Nanobody mutations against an ABM domain-containing protein

Target, an ABM domain-containing protein from Alphaproteobacteria: MIGRMWTTRVDEARAAEYEAFAREISLPMFRQQPGFLGVAMMRRGEDCVVLTLWQDAGSVADLAGSDSYTRTVSAILAAGFLQGEQTLERYDVHLLADLPT

Starting nanobody: EVQLVESGGGLVQPGGSLRLSCTTSTSISSFFSMGWYRQAPGKQRELVASITNRDLTLYADSMKGRFTISRDNARNTVFLEMNNLTTEDTAVYYCNAYLLEGGTRIKKYWGQGTQVTVSS

Predicted starting complex, target first:
Amino acid sequence: MIGRMWTTRVDEARAAEYEAFAREISLPMFRQQPGFLGVAMMRRGEDCVVLTLWQDAGSVADLAGSDSYTRTVSAILAAGFLQGEQTLERYDVHLLADLPT
Amino acid sequence: EVQLVESGGGLVQPGGSLRLSCTTSTSISSFFSMGWYRQAPGKQRELVASITNRDLTLYADSMKGRFTISRDNARNTVFLEMNNLTTEDTAVYYCNAYLLEGGTRIKKYWGQGTQVTVSS
């Protein structure tokens, strides 16, 4: 199981647009990907984290090579509400337990 | 250091055409995407068109059918063909690029801009 952590800053005045994009475009794109297990989308002020969970490294590679992912990244970058650099980190998940209801 | 150099701007009459070029000092295949934004006086900078390293294009709705983005990897150049220009297309046009560093970081770069003036 792979954890994929994407980070950015956003223009806080446009945070509603970022959250709408995440709900309406990013989430459906992730749900269509083979091996997608789940997502947490989190903010603290300008700081944003999207943590996605994947079955294996092959699933993450398939995401990165997909046209749907490439279109989604192109669209969010072009929207203009992202600030600073975006970073992407990959983790081996050693424990996932007890999700809240 | 990444440098983006625009050319091809100028004065054109309504209904005319222009071709903008953006040349980069770094191999164009190193970028996730390159594209064009524009800013008219008193307006915010807006997307015109972008093209990804997988040749996927994105156009703003108002540019559909009039503008074409393309790239030439051998020349490290991105082109914007602009047709049927109107006075509303008058703006500074900026080349933009997103560099994907080592698969872990996306850095944004801007050119200095080139003026396009459509005189009625």

The site spans a target helix and a nearby strand. The binder's CDR1 and CDR2 meet the helix, while CDR3 touches its far end and pairs with the strand. Residues are numbered sequentially along each chain, without an antibody scheme. All structures and binding effects here are model predictions, so experiments could show otherwise.

The first candidate is Ile106Val, in CDR3, where isoleucine shares a backbone hydrogen bond with target Gln86. Carrying it, the binder is predicted to attach less firmly. No reliable binding arrangement emerges. Valine offers the same backbone groups, so side-chain length may matter.

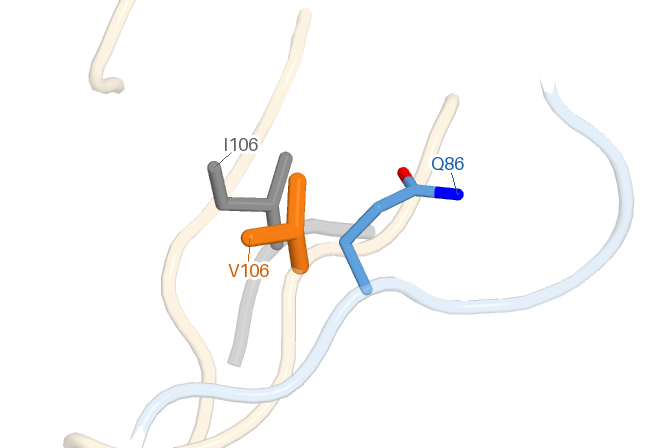
Ile106Val beside target Gln86, with the old side chain gray, the new one orange and the target blue. The close-ups each come from a single predicted structure, whose polar contacts are dashed; a bond that most other predictions lack is treated as absent in the text.

Next is Leu56Ser + Thr104Val. Leu56, in CDR2, rests against target Asp67, Thr70 and Arg71, while Thr104, in CDR3, pairs backbones with target Leu88. The variant's predicted affinity sinks far below the working design's. Its placement is uncertain; serine may sacrifice helix packing, but either mutation could be responsible.

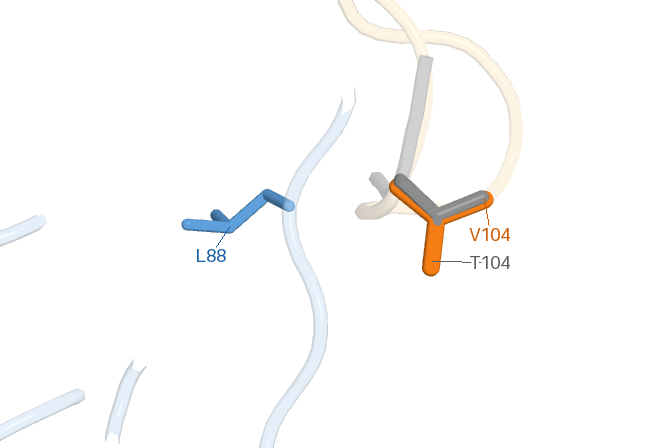
Thr104Val beside target Leu88.

Arg54Lys + Leu56Phe changes the same leucine and a CDR2 arginine that forms a salt bridge with target Asp67, hydrogen-bonds to the Gly65 backbone and touches Thr70. One would expect this variant to bind about as tightly as the working design, which stays. Both replacements keep the old contacts, plausibly because one remains positive and the other hydrophobic.

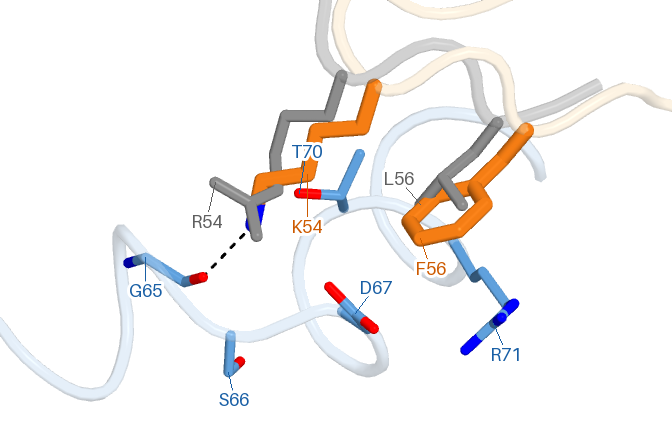
Arg54Lys + Leu56Phe with target Gly65, Asp67, Thr70 and Arg71.

Phe32Ile + Ile106Asn alters the partner of target Gln86 and a CDR1 ring lying against target Thr70, Val73, Ser74 and Leu77. With both, the binder is predicted to bind far less avidly. The complex is poorly defined. Losing the ring or making position 106 polar could each contribute.

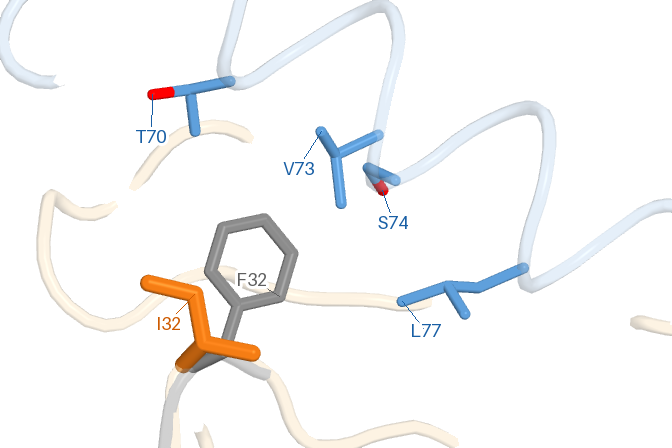
Phe32Ile overlaid on the earlier pose, with target Thr70, Val73, Ser74 and Leu77.

Thr52Gln replaces a CDR2 threonine that sits against target Thr70. Carrying it, the binder is expected to attach far less firmly. No dependable contacts can be read, but glutamine may be too long for the space beside the helix.

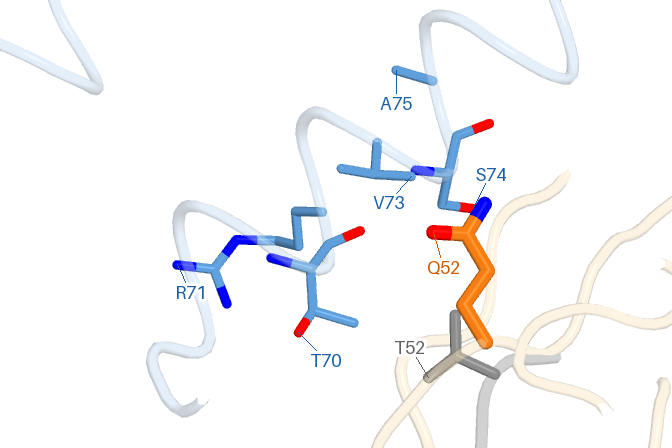
Thr52Gln overlaid on the earlier pose, near target Thr70, Arg71 and Ser74.

Ile106Glu changes the residue whose backbone pairs with target Gln86. Computed affinity falls far below that of the working design. The binder cannot be placed reliably; a carboxylate may suit a hydrophobic position poorly, and could repel nearby target Glu85.

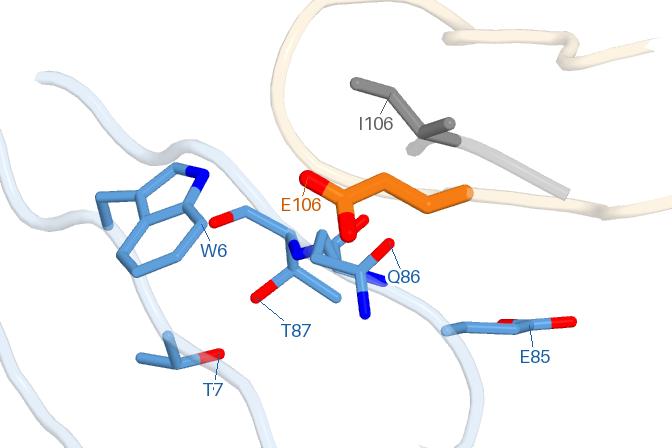
Ile106Glu overlaid on the earlier pose, near target Trp6, Glu85 and Gln86.

Leu56Arg + Tyr98Leu replaces the leucine on the helix and a CDR3 tyrosine that leans on target Leu77 and hydrogen-bonds to its backbone. One would expect much weaker binding than with the working design. The arrangement is unresolved. Repulsion from target Arg71 and loss of the aromatic ring are both possible causes.

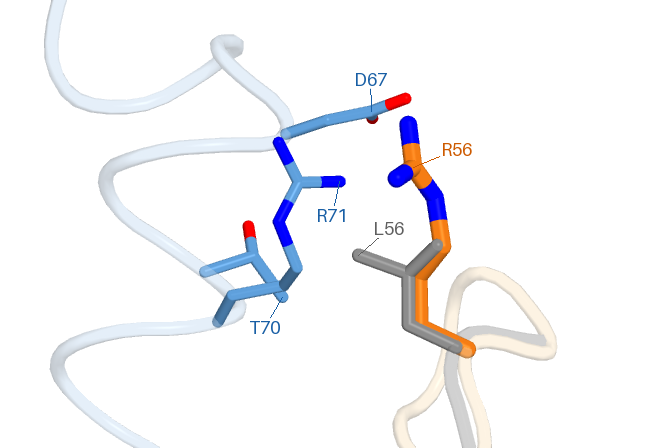
Leu56Arg overlaid on the earlier pose, with target Asp67, Thr70 and Arg71.

Thr52Ile again replaces the threonine touching target Thr70. With it, the modelled binder binds far less avidly and has no clear placement. Since polar glutamine and nonpolar isoleucine both fare badly, this position may need threonine's small size, its hydroxyl, or both.

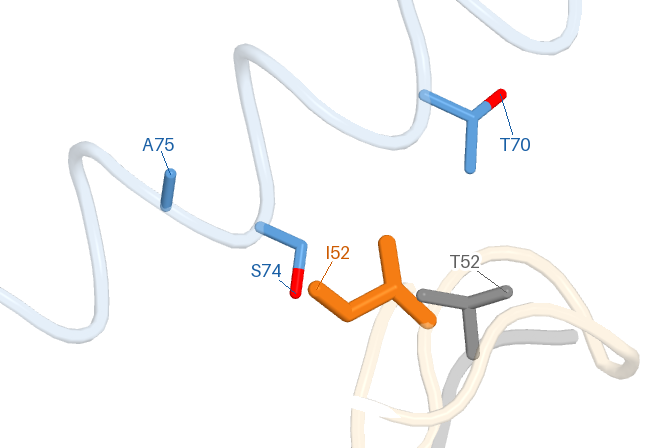
Thr52Ile overlaid on the earlier pose, near target Thr70, Ser74 and Ala75.

Asn53Tyr changes a CDR2 residue with no consistent hold on the target. Carrying it, the binder is predicted to attach more firmly, and this becomes the working design. The tyrosine grazes target Ala64 and Thr70. It may cover a little more surface or steady the loop, though such light contacts explain little.

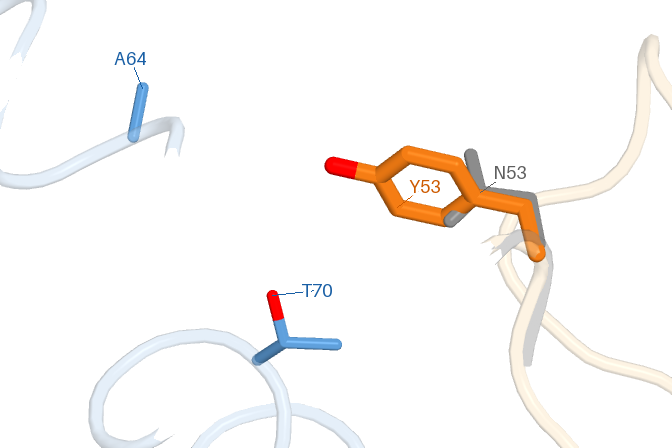
Asn53Tyr with target Ala64 and Thr70.

Arg54Tyr + Lys107Arg changes two salt-bridging residues: Arg54 pairs with target Asp67, and Lys107, in CDR3, with target Glu85. Predicted affinity drops far below the new working design's. No trustworthy complex results. Losing the charge at position 54 is a plausible cause, although neither mutation is tested alone.

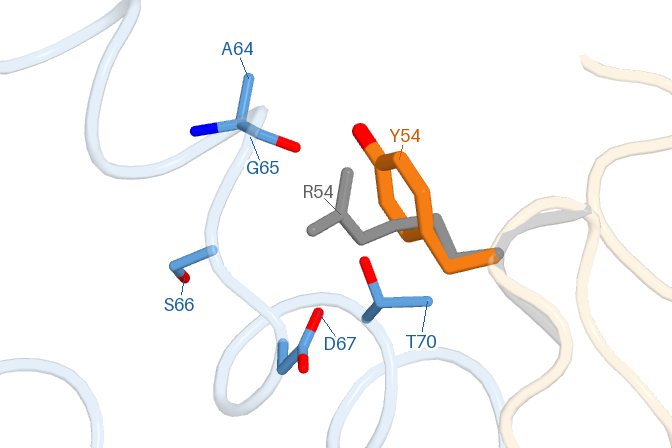
Arg54Tyr overlaid on the earlier pose, near target Gly65, Asp67 and Thr70.

Arg54Lys now comes alone, replacing the arginine that engages target Gly65, Asp67 and Thr70. One would expect tighter binding, and the mutation joins Asn53Tyr in the working design. Lysine keeps the hydrogen bond, salt bridge and packing, so the contacts do not explain the gain. Its earlier, neutral appearance included Leu56Phe and lacked Asn53Tyr, and either difference could matter.

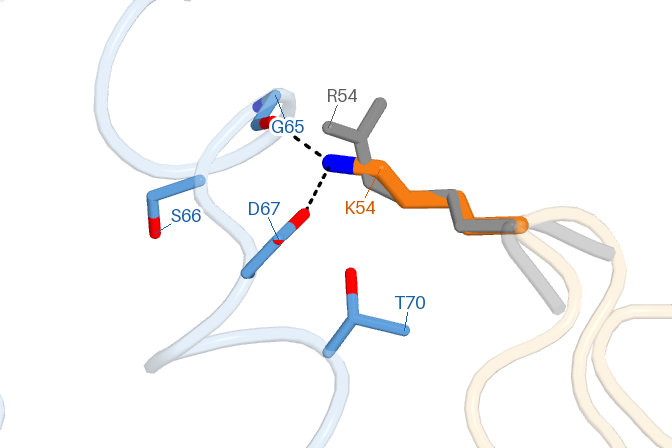
Arg54Lys with target Gly65, Ser66, Asp67 and Thr70.

Ser50Asp changes a CDR2 serine that only brushes target Ser74. With it, the binder is predicted to bind less avidly, even though aspartate gains a hydrogen bond to that residue. Stripping water from a charged group may cost more than the bond returns.

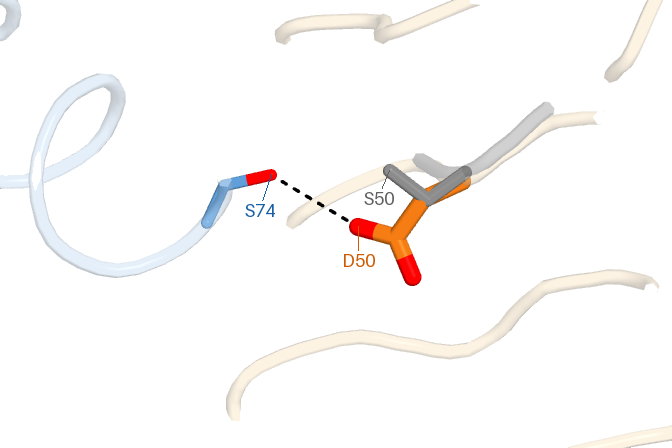
Ser50Asp beside target Ser74.

Leu56Lys replaces the leucine lying across target Asp67, Thr70 and Arg71. Carrying it, the binder is expected to attach far less firmly. Its position on the target is unclear. Together with the phenylalanine, serine and arginine candidates, this suggests that the spot favors hydrophobic bulk despite its charged neighbors.

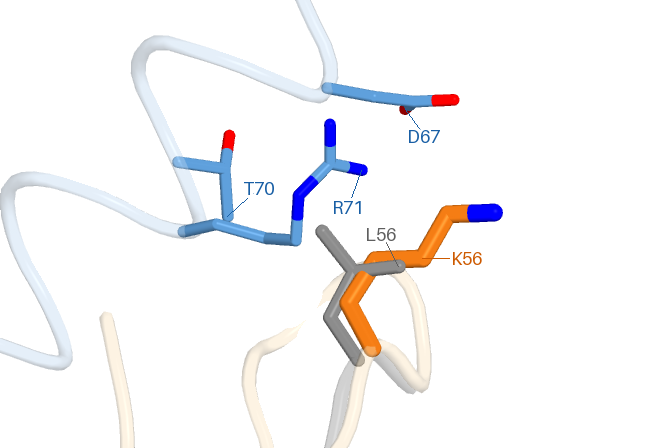
Leu56Lys with target Asp67, Thr70 and Arg71.

In Leu58Ala + Lys107Gln, the original CDR2 leucine skims target Ser74, Ala75 and Ala78, and the lysine bridges to target Glu85. Modelled affinity sinks far below the working design's. Ala58 meets target Ser74, Gln107 finds no lasting partner, and the binder shifts. Its Phe32 trades target Ser74 and Leu77 for Tyr69, its Leu56 leaves target Asp67, and CDR3 picks up target Ala64 and Arg4. The lost salt bridge, the lost bulk or both may permit this slide.

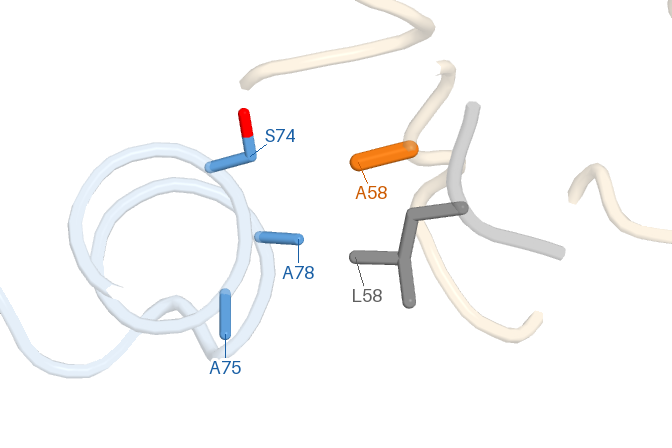
Leu58Ala with target Ser74, Ala75 and Ala78.

Ile106Leu replaces an isoleucine that now touches target Leu77 as well as pairing with target Gln86. One would expect about equally tight binding, and the working design stays. Leucine keeps both contacts, suggesting that a hydrophobic side chain of this size suffices. Elsewhere, binder Lys54 settles against target Asp67, and binder Tyr98 loses its hydrogen bond.

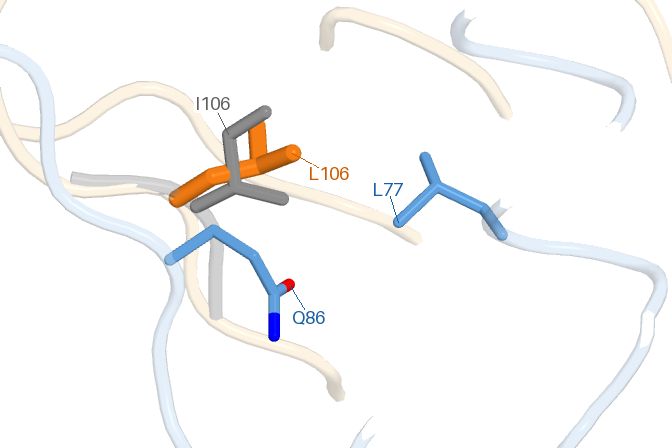
Ile106Leu with target Leu77 and Gln86.

Leu56Gly + Tyr98Phe changes the leucine against target Asp67, Thr70 and Arg71 and the tyrosine bonded to target Leu77. With both, the binder is computed to bind far less avidly, and its placement is unreliable. The previous candidate loses the tyrosine's hydrogen bond without net cost, which points toward glycine as the cause but does not isolate it.

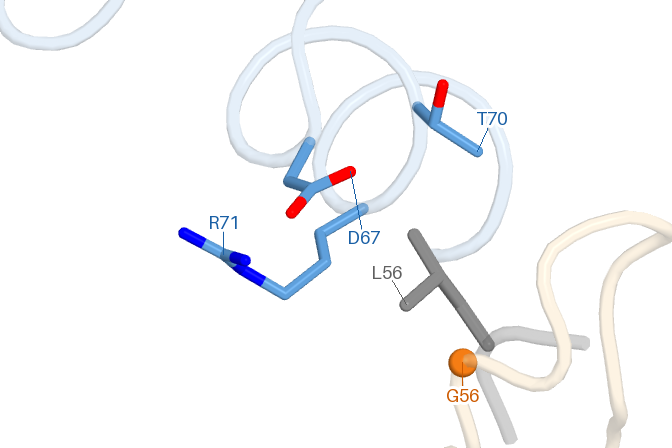
Leu56Gly with target Asp67, Thr70 and Arg71.

Thr104Arg + Ile106Leu changes the residues pairing backbones with target Leu88 and Gln86. Carrying both, the binder is predicted to attach more firmly, and both enter the working design. The backbone bonds persist, and Arg104 adds a salt bridge to target Glu89. The changes at binder Lys54 and Tyr98 recur, while binder Phe32 releases target Ser74 and binder Arg105 releases target Thr87. Since Ile106Leu alone is neutral, the gain probably comes from arginine and its new charge pair.

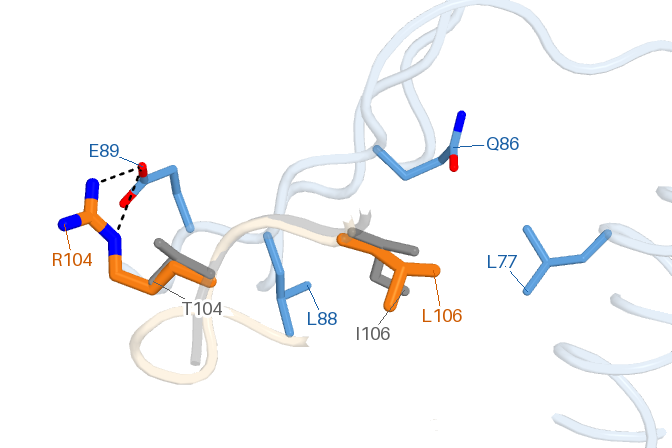
Thr104Arg + Ile106Leu with target Leu77, Gln86, Leu88 and Glu89.

Arg104Lys replaces the arginine that holds target Leu88 and Glu89. Predicted affinity stays about level with that of the working design, which is retained. Lysine preserves the backbone bond and salt bridge and also lies against the glutamate, suggesting that positive charge matters more here than side-chain shape.

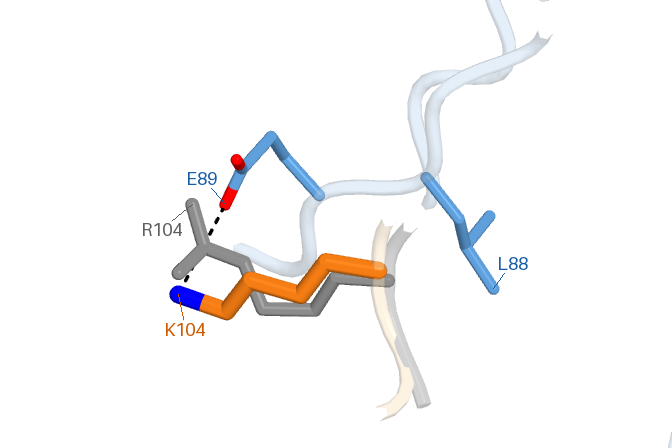
Arg104Lys with target Leu88 and Glu89.

The best design overall carries Asn53Tyr + Arg54Lys + Thr104Arg + Ile106Leu. It is predicted to bind far better than the starting nanobody, and its interface is modelled with confidence.

Final nanobody: EVQLVESGGGLVQPGGSLRLSCTTSTSISSFFSMGWYRQAPGKQRELVASITYKDLTLYADSMKGRFTISRDNARNTVFLEMNNLTTEDTAVYYCNAYLLEGGRRLKKYWGQGTQVTVSS

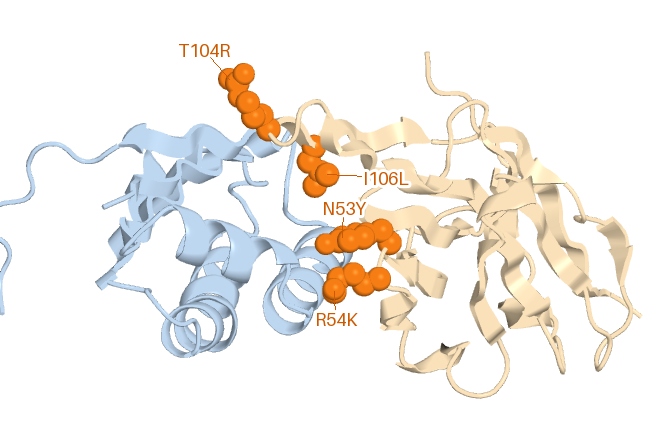
The final complex, with the target pale blue, the binder pale orange and side chains that differ from the start as orange spheres.

Along the helix, the predictions favor a positive residue at binder position 54, preferably lysine, facing target Asp67, and a sizeable hydrophobic one at 56. They also favor compact threonine at 52 and tyrosine at 53. Binder Phe32 and Tyr98 supply aromatic packing around target Leu77, though neither is varied alone.

Along the strand, the predictions favor backbone pairing through binder positions 104 and 106, with arginine or lysine at 104 for target Glu89 and leucine or isoleucine at 106 against target Leu77. Binder Arg105 and Lys107 cover target Glu85, with the lysine supplying the salt bridge. The predictions argue against bulkier residues at 52, aspartate at 50, small or positively charged residues at 56, and shorter or polar ones at 106.